# Reading an antibody interface with a sigma factor domain

The target is a *Brevundimonas* sp. protein containing an RNA polymerase sigma factor 70 region 4 type 2 domain: MTTPKSRPKRRRARSSADVLKAAILRLPTNLRDVFVLHRFGGLTYGEIGSHLGIAPDAAEAAFATALARLARTVRICEE

The starting binder is an antibody Fv with a heavy chain (HC) and a light chain (LC): VH: QVQLQESGPGLVKPSETLSLTCTVSGFSLTSYPMHWVRQAPGKGLEWLGVIIHGGRTFYNTPFTSRLTISVDTSKNQFSLKLSSVTAADTAVYYCARRERYVIIHWGQGTLVTVSS VL: EIVLTQSPDFQSVTPKEKVTITCRASQSISKSLHWYQQKPDQSPKLLIKHASESVSGIPSRFSGSGSGTDFTLTINSLEAEDAATYYCQQYWNSSQTFGQGTKLEIK

Backbone model:
């Protein structure tokens, strides 16, 4: 009769930083550009708007949308 | 530690170009937006402009024709040139570093007087 | 161009009073506004960021509120060391212009 086999070692789970980086890279280009410029580049919505040819309120809305998508993606990957 | 030091002539003649330099230490100059802000004696703060990473500049509207902000990374310096000065340009000039979208680190300021 | 108009220009106040300074923007700037304090012969110091967010090292008696066009800096129990000039600053568009300032003196 069969005996139980030892289980292989589990691979290490991705870090929260790795999950977030992957999620950022998967954003639609227009959302990713605004998110990176604001969050990591430290640009104001007006400066982003001048760079991308959009109004400051469009940049604010795009940033908010990017945050919402990243929060959902990170939550799903952790579950 | 972040350090910012303004330097330049204290006196400039009318119609000439005011030139100031801000020497920085404790950070990479190209990684942070850098601002010039001035304050005429007894008056309020007046934002002049910013240079952001990549070298793009944004100037306060009254100064767009006279103001140049530039960076020399090899010397850890950024500069202000204001052409065609008048007595109205007499002020204390501050260089400042933005962190994210907040101006936090200020130089001590340098007084420039425009007089014949 | 975004113009910030502060009120009042000047106020003489008694210690322990509640002080309110307003800043009105000529167009909506969402919450893209900071408050600074400047004492004589000193560089400006950040008090409140993004309309209402606290700043590490700033006494809790300072608070900010508002969004859109109307913003308020509140000092809940004024202390003598709060004698200074206060500035709002917007960062909504591609500039970071200041209001004209509000000077507080202690009676």
């Amino acid at each position: 009769m069969t005996t139980p086999k030892s289980r292989p070692k589990r691979r290490r789970a991705r870090s929260s930083a790795d999950v977030l980086k992957a999620a950022i890279l998967r954003l639609p280009t227009n959302l990713r550009d605004v998110f990176v410029l604001h969050r990591f580049g430290g640009l104001t919505y007006g400066e982003i708007g001048s760079h991308l040819g959009i109004a400051p309120d469009a940049a604010e809305a795009a940033f908010a949308t990017a945050l919402a998508r990243l929060a959902r993606t990170v939550r799903i990957c952790e579950e | 530690q972040v350090q910012l030091q303004e330097s330049g002539p204290g006196l400039v003649k009318p119609s000439e170009t005011l030139s100031l330099t801000c020497t920085v230490s404790g950070f990479s100059l190209t990684s942070y937006p850098m601002h010039w802000v001035r304050q005429a004696p007894g008056k309020g703060l007046e934002w002049l402009g910013v240079i952001i990473h990549g070298g793009r500049t944004f100037y306060n509207t009254p100064f767009t024709s006279r103001l140049t902000i530039s960076v020399d990374t090899s010397k850890n310096q950024f500069s202000l040139k204001l052409s065609s000065v008048t007595a109205a340009d007499t002020a204390v000039y501050y260089c400042a570093r933005r962190e994210r979208y907040v101006i936090i680190h200020w130089g001590q300021g340098t007084l420039v007087t425009v007089s014949s | 161009e975004i113009v910030l108009t502060q009120s009042p220009d000047f106020q003489s106040v008694t210690p322990k009073e509640k002080v309110t300074i307003t800043c009105r923007a000529s167009q909506s700037i969402s919450k893209s506004l900071h408050w600074y304090q400047q004492k004589p012969d000193q560089s400006p110091k950040l008090l409140i960021k993004h309309a209402s967010e606290s700043v590490s090292g700033i006494p809790s008696r300072f608070s900010g509120s508002g969004s859109g066009t109307d913003f308020t800096l509140t000092i809940n129990s004024l202390e003598a060391e709060d004698a200074a000039t206060y500035y709002c600053q917007q960062y909504w568009n591609s500039s970071q212009t200041f209001g004209q300032g509000t000077k507080l003196e202690i009676k």

The site centers on a short target loop, G42, L43 and T44. Helical residues surround it: H38 and R39 before the loop, Y45 through H51 after it, and P56, D57 and E60 farther along.

Antibody residues carry an HC or LC prefix and are numbered sequentially along each chain. Each variant is compared with the incumbent, the best design so far. All structures and binding outcomes here are computed, and none has been tested experimentally.

## CDR-H2 and the light chain contacts

How does HC F58E compare with the starting design? It is predicted to perform far worse. In CDR-H2, the phenylalanine ring lies against target E47 and S50. Glutamate removes that flat surface and brings a negative charge toward acidic E47. Either could hurt, but the variant cannot be placed reliably on the target, so its contacts are unknown.

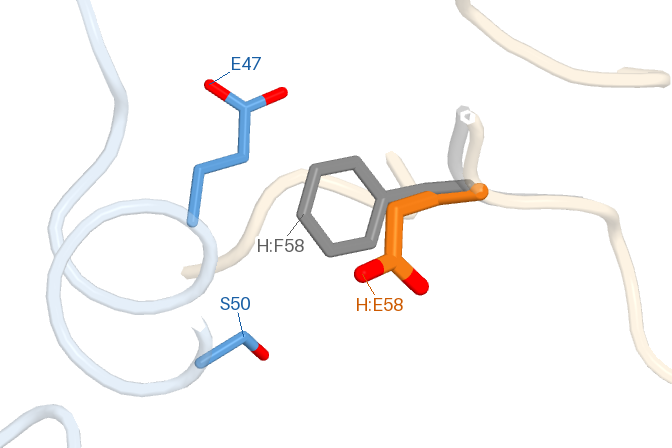
HC F58E is overlaid on the incumbent's pose, with the old side chain in gray, the new one in orange, and target E47 and S50 in blue. The close-ups each come from a single predicted structure, whose polar contacts are dashed; the discussion ignores those that don't recur across predictions.

Should LC S30Y + LC Q96T go into affinity maturation? No; predicted binding falls sharply. LC S30, in CDR-L1, hydrogen-bonds to target E60, while LC Q96, in CDR-L3, only grazes target T44. Tyrosine may be too long to put its hydroxyl where serine does, but with two replacements and no dependable pose, the cause stays open.

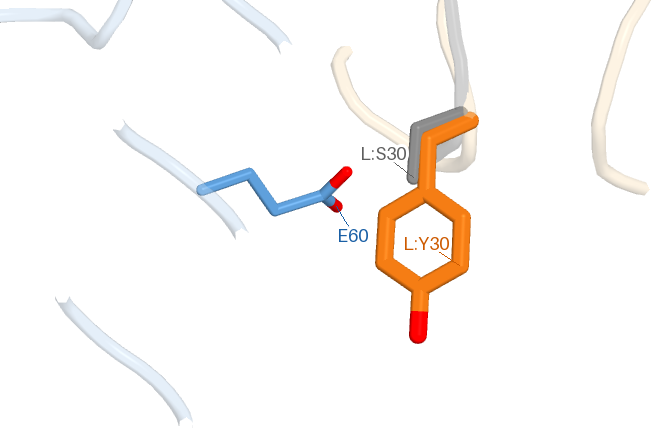
LC S30Y is overlaid on the incumbent's pose beside target E60.

Is binding up, down or flat after HC F58K + LC N93S? Far down, in the prediction. The pair alters both the ring against target E47 and S50 and a CDR-L3 residue that has a backbone hydrogen bond to target T44. No convincing complex emerges, and this variant alone cannot apportion the loss.

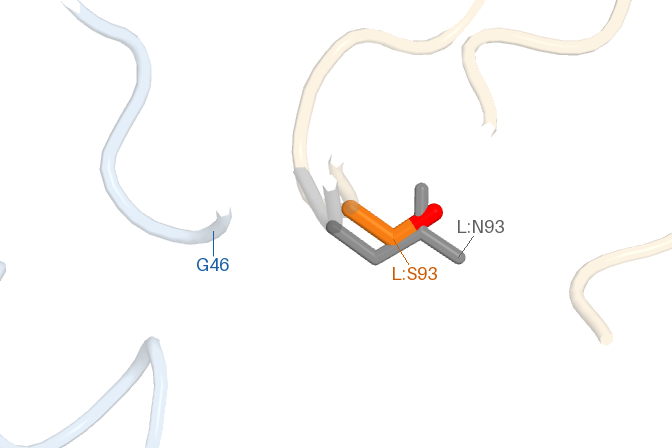
LC N93S is overlaid on the incumbent's pose near target G46.

How does HC F58K fare by itself? It is expected to fall far short of the incumbent, again without a reliable pose, so it could account for the previous loss. Lysine might seem a natural partner for target E47, yet both charges fare badly here. The likely requirement is the ring's broad packing surface.

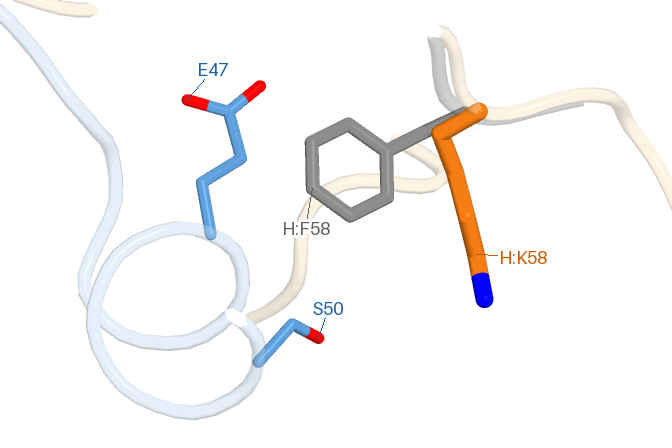
HC F58K is overlaid on the incumbent's pose beside target E47 and S50.

## CDR-H3 and CDR-L3

Does HC R98S belong in the next design? No; it is predicted to weaken binding severely. The arginine reaches from CDR-H3 to form a salt bridge with target E47. Serine has neither the length nor the charge for that job, which may explain why the variant finds no well-defined position on the target.

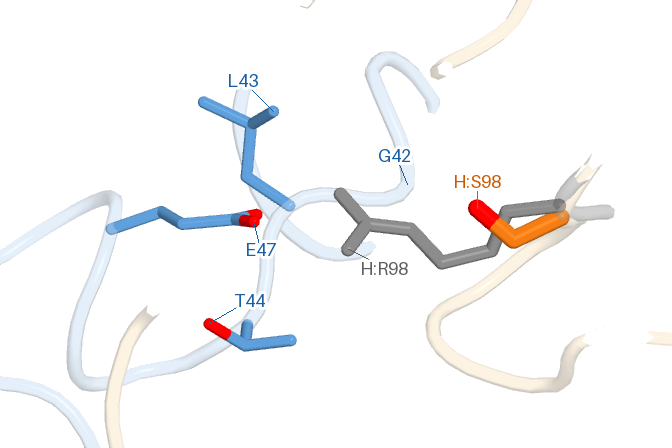
HC R98S is overlaid on the incumbent's pose with target G42, L43, T44 and E47.

Up, down or flat after HC R100H? Predicted binding is about flat, and the incumbent stays. The arginine hydrogen-bonds to the backbone of target R39 but also sits near that residue's positive charge. Histidine makes no lasting contact, so the lost bond and the relieved repulsion may roughly cancel.

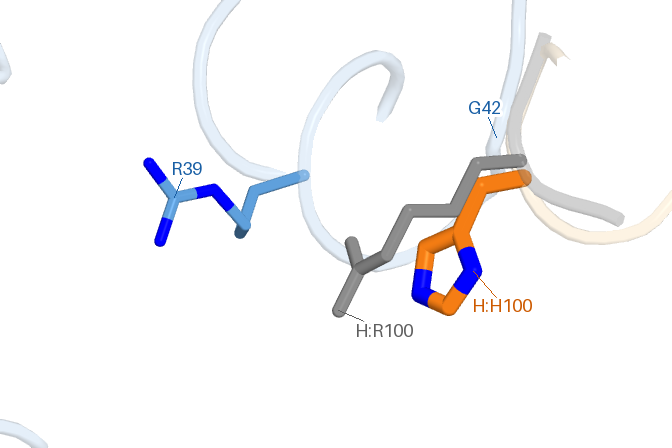
HC R100H is shown with target R39 and G42.

What does LC W92D do to this binder? It leaves it far behind the incumbent in the prediction. This CDR-L3 tryptophan spreads across target Y45, P56, D57 and E60, and its backbone hydrogen-bonds to that of target G46. The variant has no trustworthy pose, plausibly because aspartate covers much less surface and brings a negative charge to two acidic residues.

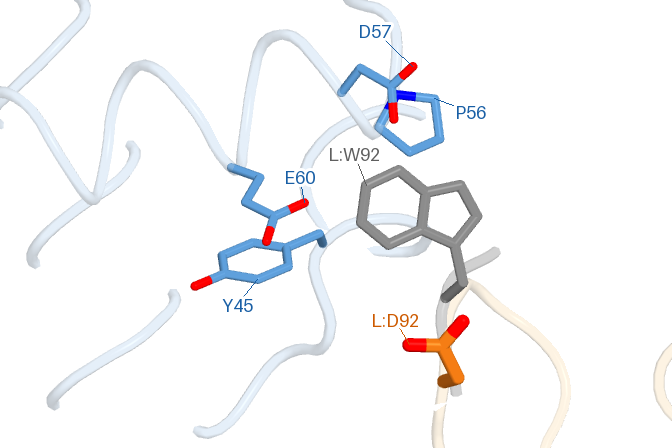
LC W92D is shown with target Y45, P56, D57 and E60.

Should HC Y101T + LC N93S be carried forward? Yes; predicted binding improves, and this variant becomes the incumbent. HC Y101 rests against target H38, whereas threonine only brushes target H38 and T44. LC N93's backbone hydrogen bond to target T44 gives way to serine's light contact with target T44 and G46. These sparser contacts do not explain the gain, and neither replacement can claim it alone.

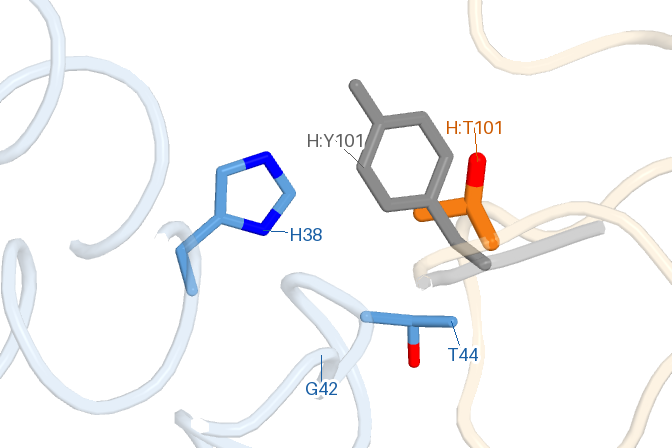
HC Y101T is shown with target H38, G42 and T44.

Which way does binding move after LC Y91N? Up, by the prediction, making this the new incumbent. Both side chains sit against target T44, while nearby LC S94 loses a contact with target E47. A compact polar residue may suit the space beside threonine better than a bulky ring, though the contacts show no clear cause.

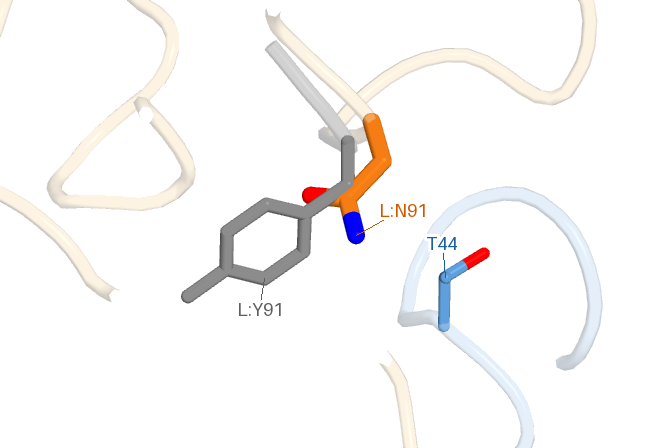
LC Y91N is shown beside target T44.

How does HC R98N + LC W92H measure up? It is modeled as far worse, with no reliable pose. In the incumbent, HC R98 bonds to the backbone of target G42 as well as pairing with target E47. Asparagine is shorter and neutral, and histidine offers a smaller ring to the patch around target Y45 and P56. Both replacements could contribute.

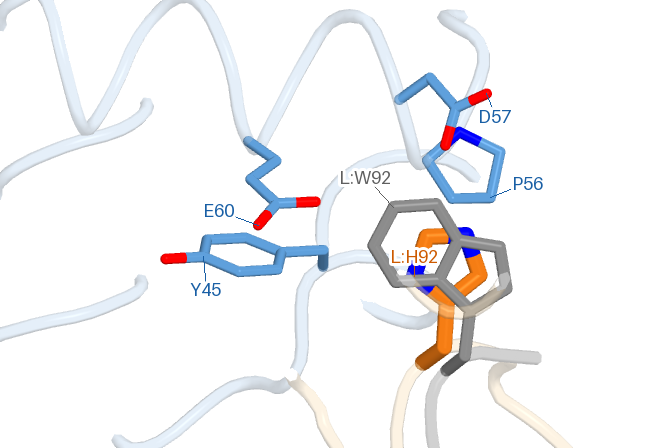
LC W92H is shown with target Y45, P56, D57 and E60.

## CDR-H2 alongside CDR-L3

Is HC R56Y + LC N91L worth keeping? No; expected binding drops steeply. In CDR-H2, arginine's contact with target S50 is exchanged for tyrosine's with target H51. LC L91 still meets target T44, and LC S94 regains target E47. The shifted contact or the loss of polarity beside T44 might be responsible, but the two cannot be separated.

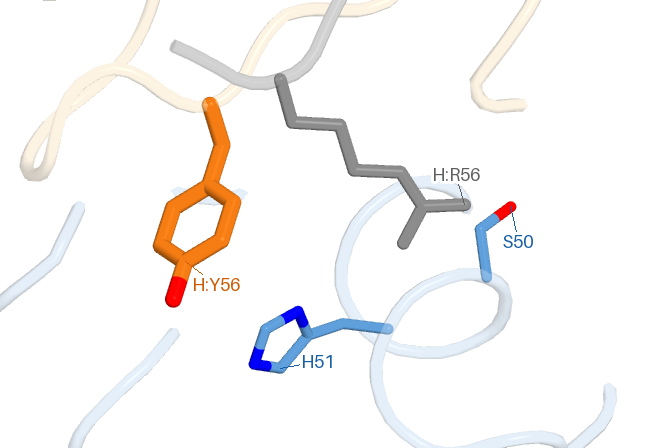
HC R56Y is shown with target S50 and H51.

Does binding rise, fall or hold after HC R98N + LC N91I? It is predicted to fall a long way, and the pose becomes uncertain. Losing arginine's bonds to target G42 and E47 is probably enough, given HC R98S. That leaves little to conclude about isoleucine beside target T44.

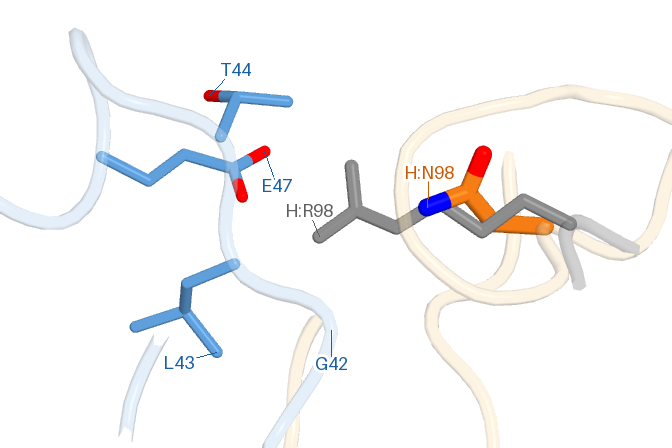
HC R98N is overlaid on the incumbent's pose with target G42, L43, T44 and E47.

How does HC H53L + HC V102T compare? It roughly matches the incumbent in predicted binding and is not adopted. HC H53, in CDR-H2, hydrogen-bonds to the backbone of target G41, and leucine leans on that glycine instead. HC position 102 has no persistent target contact either way. The hydrogen bond appears replaceable, at least in this pairing.

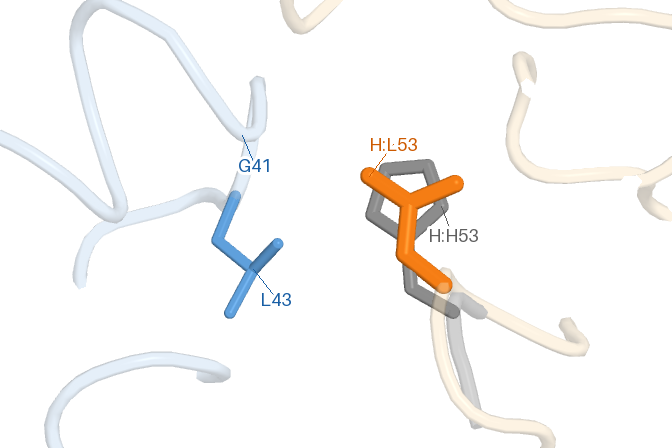
HC H53L is shown with target G41 and L43.

Should LC S32T + LC N91G advance? No; it is expected to weaken binding. Serine and threonine at LC position 32 both just skim target Y45. Glycine keeps little of asparagine's contact with target T44, and HC T101, which rests on T44 in the incumbent, loses that contact too. Although LC S94 picks up target E47, thinner packing around T44 is a plausible cost of the pair.

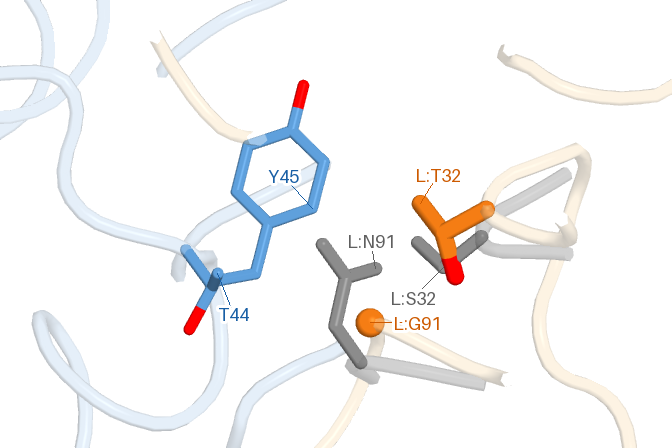
LC N91G and LC S32T are shown with target T44 and Y45.

Up, down or flat after HC I52K + LC W92M? Sharply down in the model, with no credible pose. HC I52 makes a hydrophobic contact with target L43, an awkward neighbor for charged lysine. Methionine is nonpolar but lacks tryptophan's wide, rigid face. Either change could unsettle the interface.

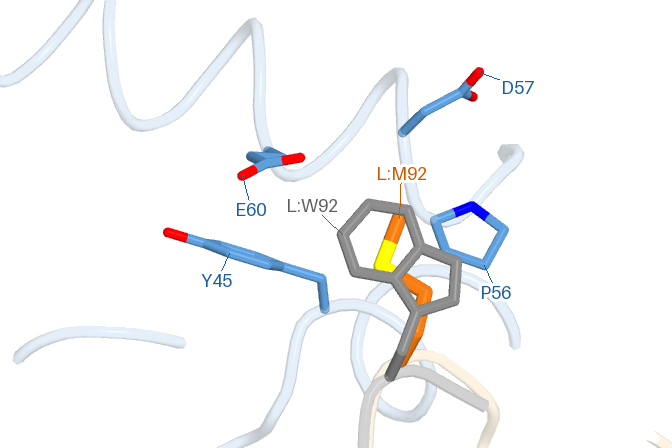
LC W92M is shown with target Y45, P56, D57 and E60.

## CDR-H3 and the target loop

What is the effect of HC R98S + HC T101S? The variant is predicted to trail the incumbent badly and cannot be positioned with confidence. It removes the arginine that holds target G42 and E47 and trims a methyl group from the residue against target T44. The earlier result for HC R98S makes that replacement the likelier cause.

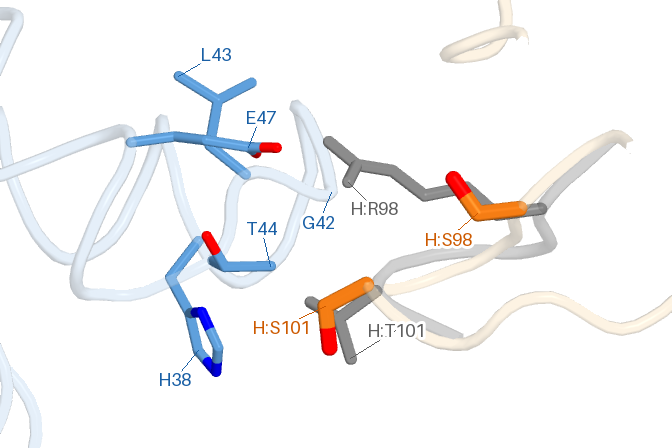
HC T101S and HC R98S are overlaid on the incumbent's pose with target H38, G42, L43, T44 and E47.

Should HC R98A go into affinity maturation? No; computed binding is much weaker. Alanine makes no stable target contact, so the arginine's bonds to target G42 and E47 disappear. Elsewhere, HC P33 meets target G42, HC R100 settles against target R39, and HC R56 switches from packing against target S50 to hydrogen-bonding with it. These adjustments apparently cannot replace a long, positive side chain.

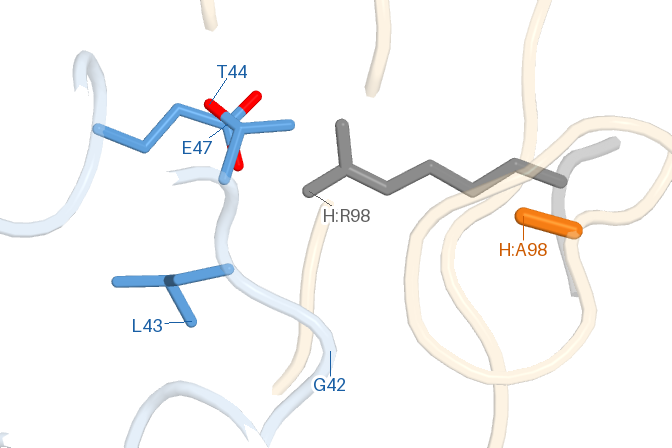
HC R98A is shown with target G42, L43, T44 and E47.

Where does binding go after HC L29S + HC T101Y? Up, in the prediction, and both replacements are kept. HC position 29, in CDR-H1, has no consistent target contact before or after. Where threonine meets target T44, the restored tyrosine covers target H38, G42 and L43 and hydrogen-bonds to the H38 backbone. LC S94 gains contact with target E47 and a hydrogen bond to target S50, while HC R56 loses its packing there. The tyrosine's wider footprint is an appealing explanation, but an indirect effect of HC L29S remains possible.

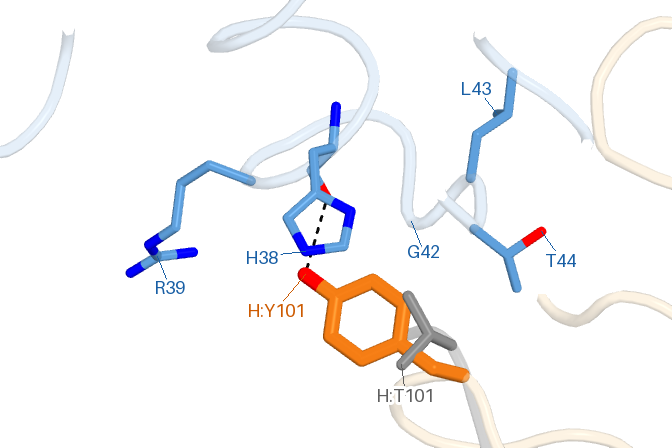
HC T101Y is shown with target H38, R39, G42, L43 and T44.

## The whole interface

This last variant is the best overall. Its interface is modeled with confidence, and it is predicted to bind far better than the start. With HC position 101 back to tyrosine, its net replacements are HC L29S + LC Y91N + LC N93S.

Its sequence is: VH: QVQLQESGPGLVKPSETLSLTCTVSGFSSTSYPMHWVRQAPGKGLEWLGVIIHGGRTFYNTPFTSRLTISVDTSKNQFSLKLSSVTAADTAVYYCARRERYVIIHWGQGTLVTVSS VL: EIVLTQSPDFQSVTPKEKVTITCRASQSISKSLHWYQQKPDQSPKLLIKHASESVSGIPSRFSGSGSGTDFTLTINSLEAEDAATYYCQQNWSSSQTFGQGTKLEIK

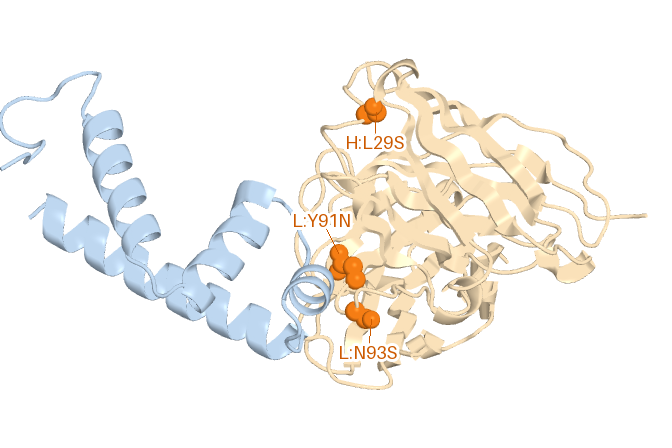
The final complex shows the target in pale blue and the binder in pale orange, with side chains that differ from the start as orange spheres.

The predictions favor three anchors, each supported by single replacements. HC R98 supplies a long, positive side chain for target E47 and the G42 backbone. HC F58 lays an aromatic ring against target E47 and S50, and LC W92 spans target Y45, P56, D57 and E60. At LC position 91, beside target T44, compact polar asparagine is preferred to tyrosine.

Other preferences are less certain because they rest on paired replacements. The favored design has hydrophobic HC I52 against target L43, aromatic HC Y101 over target H38, G42 and L43, and the small hydroxyl side chain of LC S30 at target E60. LC S94 also bonds to target S50, though it is never varied. HC positions 53, 100 and 102 seem to tolerate the replacements tried.

To preserve predicted binding, avoid short neutral residues at HC position 98, either charge at HC position 58, and a small acidic residue in place of LC W92.